Scientist: The target is hydantoin racemase, with this sequence: MSSLLLLPALLRQLVPTNKIAVLTYDSTHCGDDLLGLNDPADRARIVVGGIEGGKFWRDELKRPAPPVDVAAIETDVAACVARLRVKDPQISTLLFECAGFPLVAAAIRRISKLPVYDITSLCRLTIASVA

The starting minibinder is: SDKRFEELYNVLKNFFSDEFMEELRDAFEKMDDDKKEELIERIKRIMKEAIKDMPSFSPYLHVLN

The two are predicted to dock like this:
């Protein structure tokens, strides 16, 4: 179960002109098939960005993998968000697809001033519902 | 079980903030035993699907089975 499963619900929360930015590790590996949206109007509201070429991106290619550098993740993700918003100012919500990004969700919320969803959103829903 | 939760907790702390991890532990400790087991299994499935296609996270997969 991927955080991308949140997309249909998030699209319905937003006015039709608003867009969702999906933040992933490598955007070339997050095509339309993974988004799971059959309606072209819905797909047109999704902007995918990756952190290709950043420090965290490069670190995750190394073997053995170095310790997780949270500051590098924040830098890479913040830069990606900024790039996407220049191209698409209607972005009003961020969705983290990569399992490594939740550590920086609070920081990105503060920097971007946008809502941030990730896999912990599904975990919190589960905690509240099982309890 | 508390032992199964601690194994899961030690994996999840590598991905999530201390604030979320505290929230998870607090909720778990208040649950009845059958709810504890259900929470563990559901969270494991969520995380297994989240990391299964990411080679850098493959060391964590055995704990999530």
């Amino acid at each position: 179960m991927s955080s991308l499963l949140l997309l249909p619900a998030l699209l319905r929360q937003l006015v039709p002109t608003n867009k969702i930015a999906v933040l992933t590790y490598d955007s070339t590996h997050c095509g339309d098939d993974l988004l799971g949206l059959n309606d072209p109007a819905d797909r047109a509201r999704i902007v995918v960005g990756g952190i290709e070429g950043g420090k965290f991106w490069r670190d995750e290619l190394k073997r053995p993998a170095p310790p997780v550098d949270v500051a590098a993740i924040e830098t890479d993700v913040a830069a990606c968000v900024a790039r996407l918003r220049v191209k698409d100012p209607q972005i009003s919500t961020l969705l983290f697809e990569c399992a490594g990004f939740p550590l920086v969700a609070a920081a990105i919320r503060r920097i971007s001033k946008l809502p941030v969803y990730d896999i912990t959103s599904l975990c919190r829903l589960t905690i509240a519902s099982v309890a | 079980s508390d032992k199964r939760f601690e194994e899961l907790y030690n994996v999840l702390k590598n991905f999530f903030s201390d604030e979320f991890m505290e929230e998870l532990r607090d909720a778990f400790e208040k649950m009845d035993d059958d709810k504890k087991e259900e929470l563990i299994e559901r969270i494991k499935r969520i995380m297994k699907e989240a990391i299964k296609d990411m080679p850098s996270f493959s060391p964590y997969l055995h704990v999530l089975n």

All structures and outcomes here are computational predictions about the binding interface, not measurements.

What does I46W/I51L do in the binder's third helix?

Colleague: It comes out behind the starting design in the prediction. Binder I46 lies against target I119, L122 and C123. Tryptophan keeps these and reaches M1 and T126, but binder F20, I43 and A50 lose contact with target I127, T126 and I119, respectively. Position 51 only grazes target A99 either way. The bulky ring may displace its neighbours, though the two substitutions aren't separated.

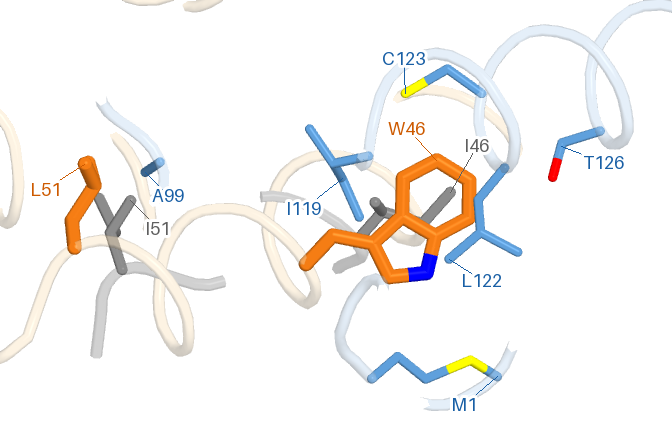
I46W/I51L, with old side chains in gray, new ones in orange, and target M1, A99, I119, L122, C123 and T126 in blue. Dashes in these pictures mark polar contacts in a single prediction; the discussion ignores those that don't recur across predictions.

Scientist: What about D32N/E49D, in a loop and the third helix?

Colleague: That mutant comes out ahead in the prediction and becomes the current lead. Binder position 32 has no lasting target contact before or after. The shorter D49 only brushes target M1, where E49 rested against it, and binder F15 loosens from target A99. These contacts don't explain the gain.

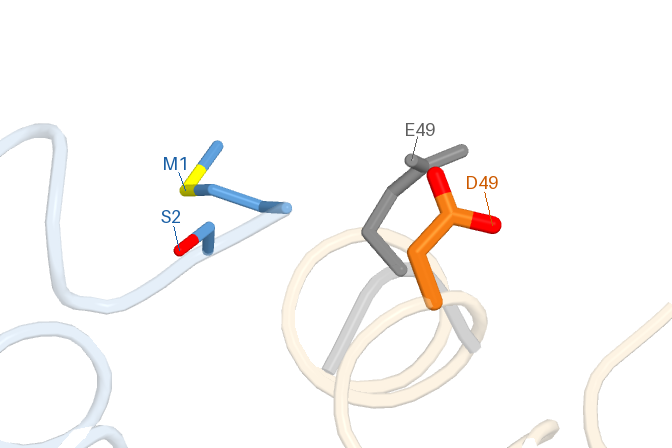
E49D beside target M1 and S2.

Scientist: With those carried forward, how does E23R in the second helix fare?

Colleague: The prediction puts it behind the current lead. Binder E23 forms a salt bridge with target R124, whereas arginine brings two positive charges together, so repulsion is a likely cause. Nearby packing shifts too: binder F16 trades target P102 and I119 for C123, and binder F20 loses target T120.

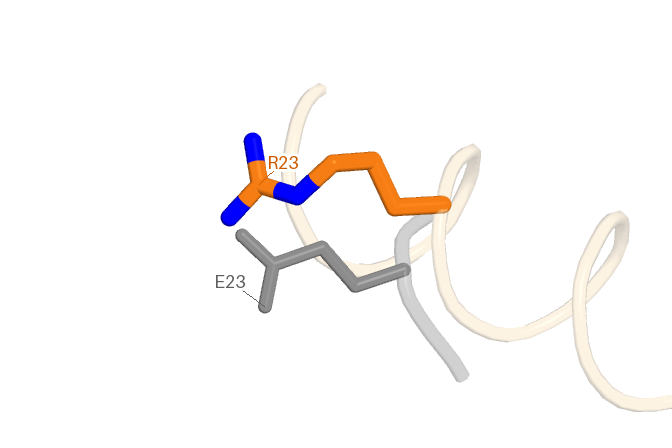
E23R, with the old binder laid onto the new pose.

Scientist: And R45M/I51V, both in the third helix?

Colleague: It comes out about level, so the lead stays. Old and new side chains alike only skim the target, position 45 at M1 and position 51 at A99. Binder F57 loses its contact with target A99 at no evident overall cost.

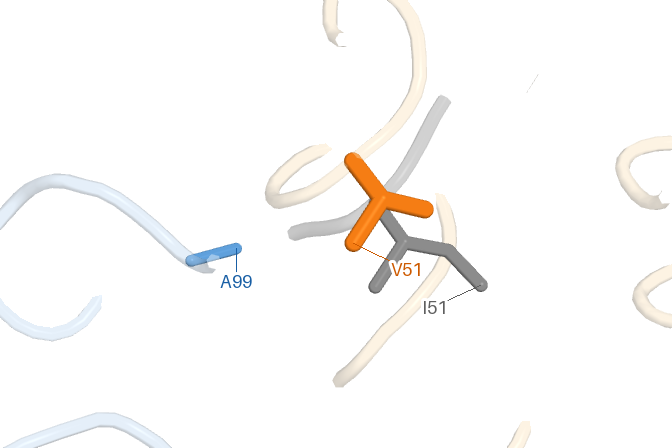
I51V beside target A99.

Scientist: What happens with F20Y/A50L, in the second and third helices?

Colleague: This one falls behind in the prediction. Binder F20 spans target T120, C123, R124 and I127, while tyrosine keeps only R124 and I127. Binder L50 retains target I119 and adds A99. Elsewhere, binder F57 gains target V68, and binder M31 loses target V130. The added hydroxyl may fit poorly where the plain ring sits, but A50L could also contribute.

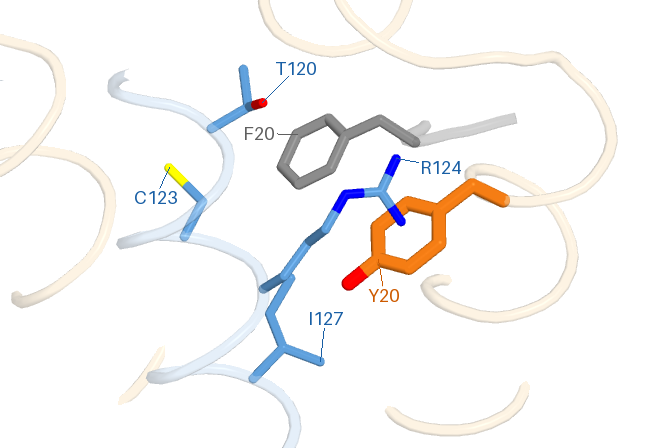
F20Y with target T120, C123, R124 and I127.

Scientist: How about M31A/S56D, in a loop and the fourth helix?

Colleague: It comes out behind the current lead. Alanine gives up the hydrophobic contacts of binder M31 with target V130 and A131, although binder R42 picks up V130. Binder S56 lightly touches target E60 and V68, and aspartate puts a negative charge beside that glutamate. Lost packing, repulsion or both could account for the result.

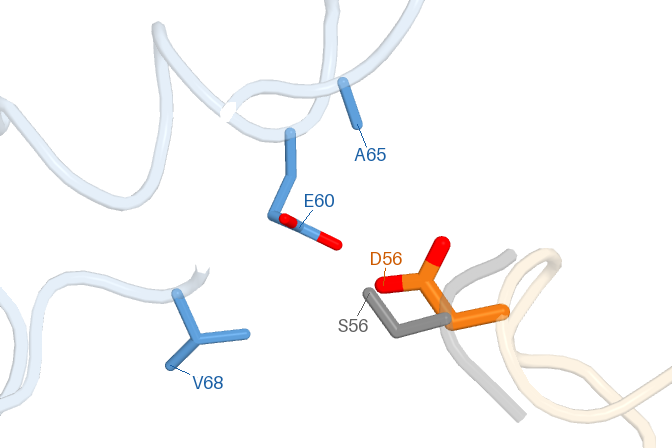
S56D with target E60, A65 and V68.

Scientist: Where does K35F/I46H, in the third helix, land?

Colleague: Behind, in the prediction. Binder position 35 meets target V130 with either side chain. In the lead, binder I46 contacts target M1, I119, L122 and C123, but histidine holds only I119 and L122. Among other shifts, binder A50 loses target I119 and binder M31 loses target A131. A polar ring plausibly suits this hydrophobic patch less well, though its effect isn't isolated.

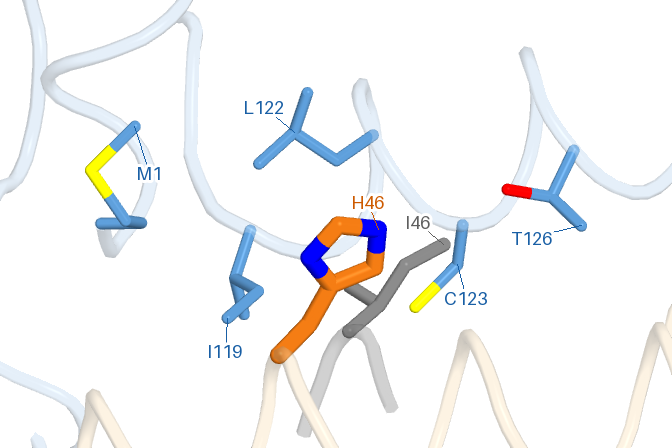
I46H with target M1, I119, L122, C123 and T126.

Scientist: What does F20T/M54R do?

Colleague: The prediction places it behind the lead. Binder T20 touches and hydrogen-bonds to target R124, but lacks the ring's contacts with T120, C123 and I127. In the loop after the third helix, binder position 54 moves from target C98 to Y25. Binder F16 also swaps target P102 for C123. A hydrogen bond may be poor compensation for broad packing, but either substitution could be responsible.

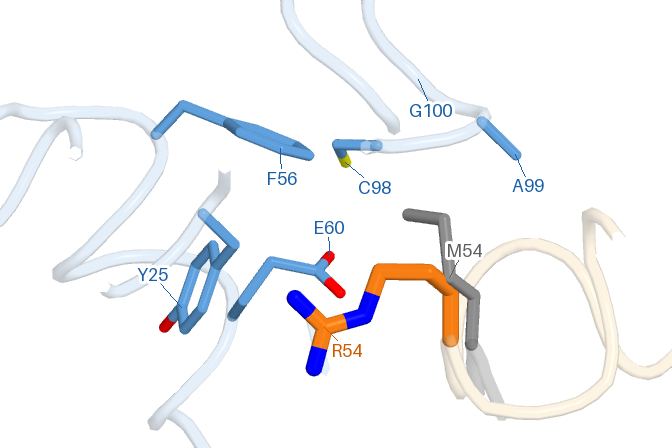
M54R with target Y25, F56, E60, C98, A99 and G100.

Scientist: And R45K/I46V?

Colleague: That pair comes out behind as well. Binder position 45 stays positive and still only grazes target M1. Valine at 46, one carbon smaller, keeps target M1, I119 and C123 but loses L122. Since position 45 tolerates methionine in an earlier mutant, the smaller side chain at 46 is the likelier cause.

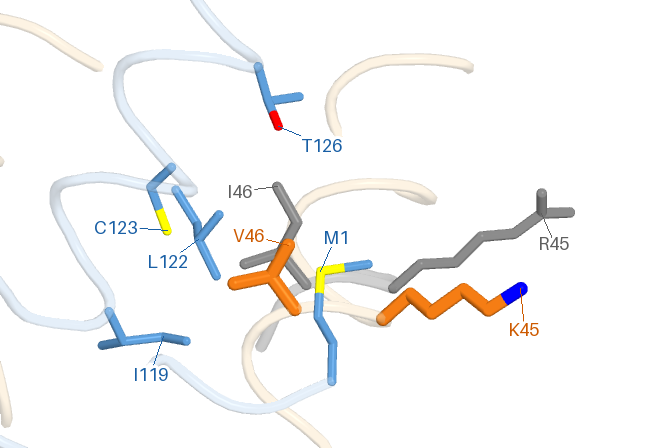
R45K/I46V with target M1, I119, L122, C123 and T126.

Scientist: What about F16L, in the loop after the first helix?

Colleague: It comes out ahead in the prediction and joins D32N/E49D in the current lead. Binder F16 contacts target P102, I119 and T120, and leucine keeps P102 and T120. A smaller, flexible hydrophobic side chain may settle more comfortably here, though the contacts alone don't show why it helps.

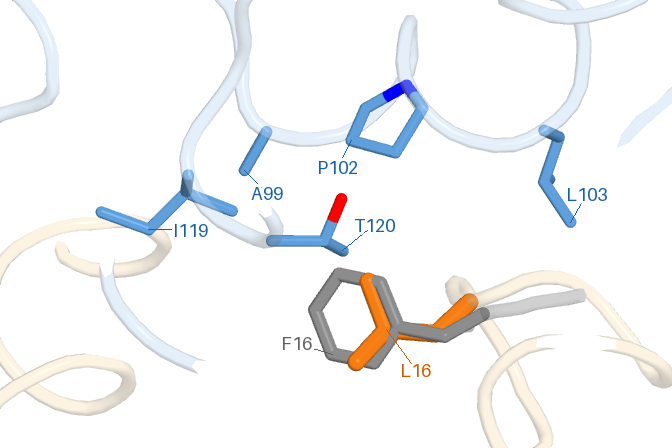
F16L with target A99, P102, L103, I119 and T120.

Scientist: On that lead, how does F15V/P55G fare?

Colleague: The prediction is essentially unchanged, and neither substitution is kept. Binder loop position 15 skims target A99, P102 and L103 with either residue. In the fourth helix, binder P55 rests against target R63, while glycine instead makes a backbone hydrogen bond with target E60, possibly an even trade.

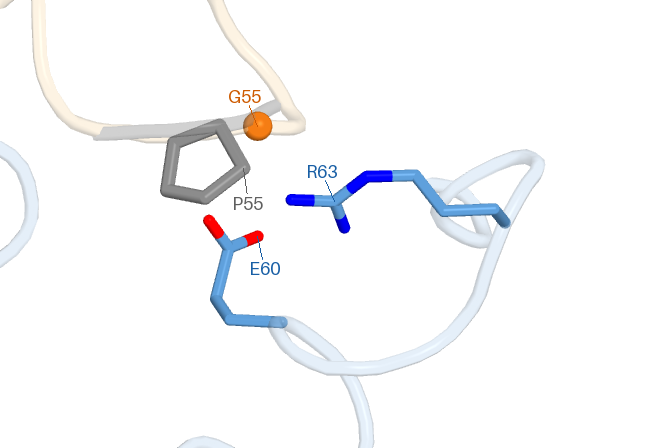
P55G with target E60 and R63.

Scientist: And N10E/S17G, in the first helix and the following loop?

Colleague: It finishes about even with the lead, which stays. Binder position 10 makes no stable target contact, whether neutral or charged. Binder S17 brushes target L103, and glycine brushes both P102 and L103, so neither position seems to contribute much.

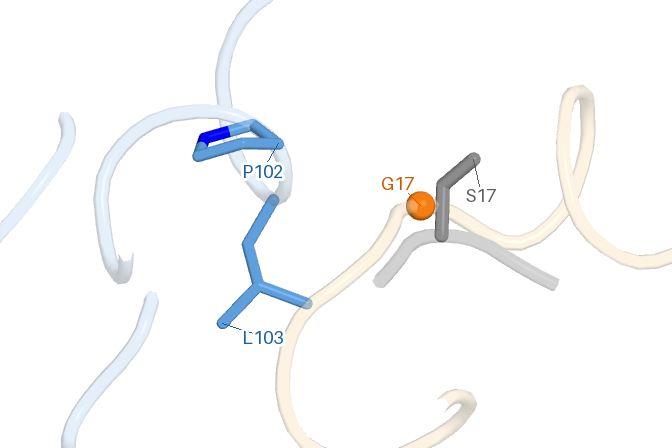
S17G near target P102 and L103.

Scientist: What does P55G do alone?

Colleague: It comes out level and isn't carried forward. Contact with target R63 again gives way to a backbone hydrogen bond with target E60. Proline's rigid ring appears dispensable here.

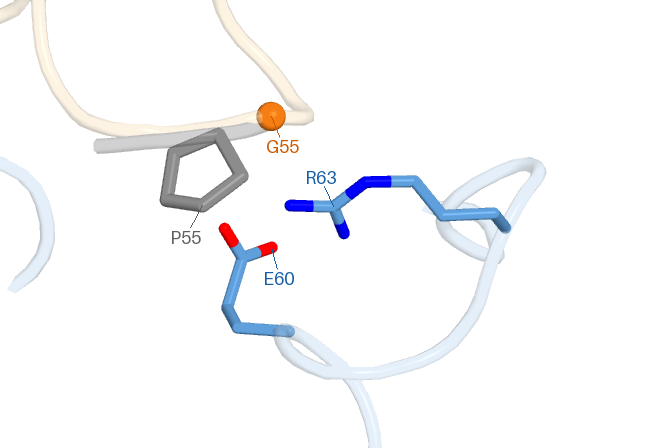
P55G beside target E60 and R63.

Scientist: How about I43Y in the third helix?

Colleague: In the prediction, that mutant ends up behind. Binder I43 sits against target C123. Tyrosine keeps that contact, hydrogen-bonds to the C123 backbone and reaches T126, while binder R42 gains a hydrogen bond to target S129. However, binder I46 loses target C123 and binder L16 loses target P102. The larger ring may disturb packing that matters more than the new bonds.

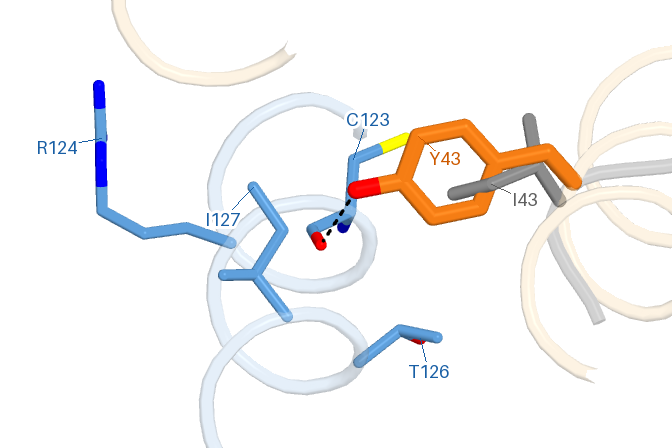
I43Y with target C123, R124, T126 and I127.

Scientist: What comes of S17G/F28Y?

Colleague: No appreciable change in the prediction, so the lead holds. Binder G17 again adds a light touch on target P102 to the one on L103. Binder position 28, in the second helix, has no persistent target contact with or without the hydroxyl.

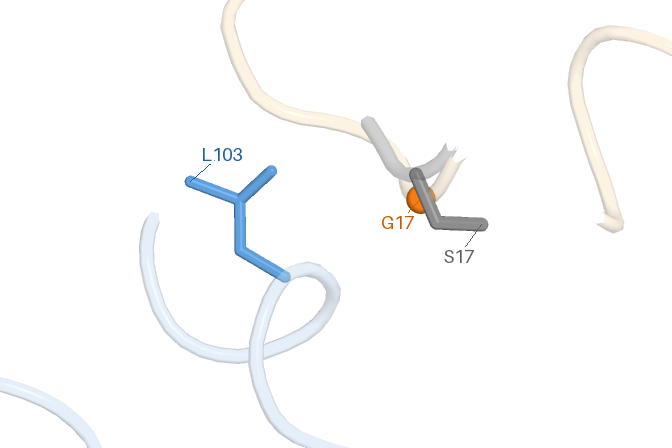
S17G near target L103.

Scientist: And F15V by itself?

Colleague: It roughly ties with the lead and isn't kept. Like phenylalanine, valine only skims target A99, P102 and L103, suggesting the ring isn't needed. Binder I46 also loses target L122 here, so that lost contact alone may not explain the earlier R45K/I46V result.

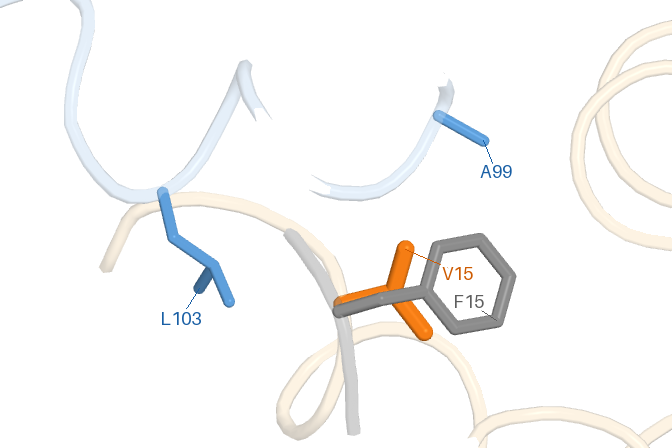
F15V near target A99 and L103.

Scientist: What happens with S17G/P55G together?

Colleague: They come out about level, leaving the lead as it is. Binder position 17 still grazes target L103, and position 55 makes the same exchange of target R63 for E60. Combining them reveals no predicted benefit.

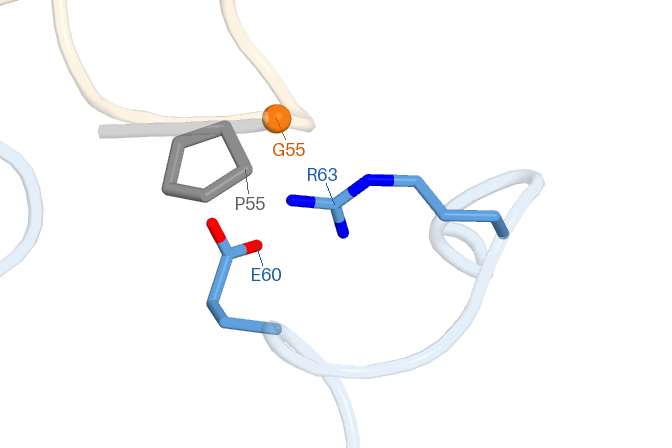
P55G alongside target E60 and R63.

Scientist: How does F57Y in the fourth helix do?

Colleague: It is on a par with the lead in the prediction, so phenylalanine stays. Both rings lie against target A99 and G100, and the hydroxyl seems to be accommodated without adding anything.

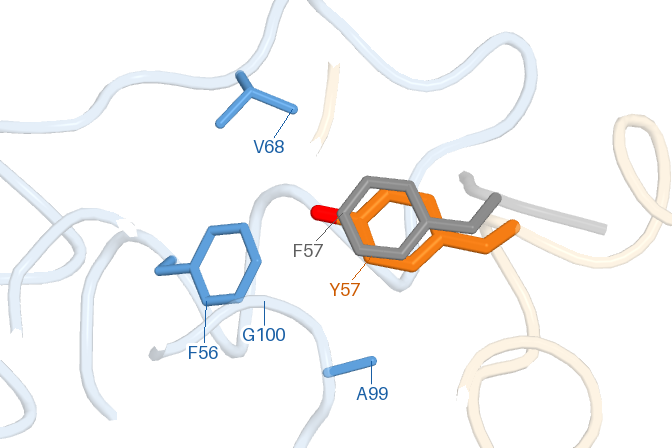
F57Y with target F56, V68, A99 and G100.

Scientist: Which design is best overall?

Colleague: The one carrying F16L/D32N/E49D, which comes out ahead of the start and has a confidently predicted interface. Its sequence is: SDKRFEELYNVLKNFLSDEFMEELRDAFEKMNDDKKEELIERIKRIMKDAIKDMPSFSPYLHVLN

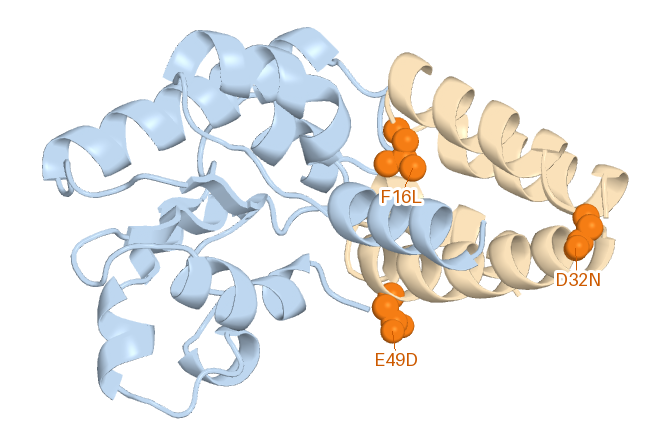
The final complex, with the target in pale blue, the binder in pale orange and the F16L/D32N/E49D side chains as orange spheres.

Scientist: So what does this target want from a binder?

Colleague: The predictions favor closely fitted hydrophobic side chains along the target helix from I119 to V130. On the binder, that means phenylalanine at 20 and isoleucine at 43 and 46, supported by L24, L39, M47 and A50. Mutants with other residues at 20, 43 or 46 fall behind, although only I43Y is tested alone. Leucine is preferred to phenylalanine at 16, against target P102 and T120.

Around that core, the favored design keeps binder M31 against target V130 and A131, binder M54 against target C98, and either phenylalanine or tyrosine at 57 over target A99 and G100. It also keeps an acidic residue at 23, facing target R124. Binder N32 and D49 are favored as a pair, with D49 hydrogen-bonding to the backbone of target M1 in the final model. Binder positions 10, 15, 17, 28 and 55 tolerate the substitutions tried.

The predictions argue against placing a positive charge beside target R124 and, less certainly, a negative one beside target E60. They also discourage enlarging core side chains just to add contacts, since neighbouring residues can lose theirs.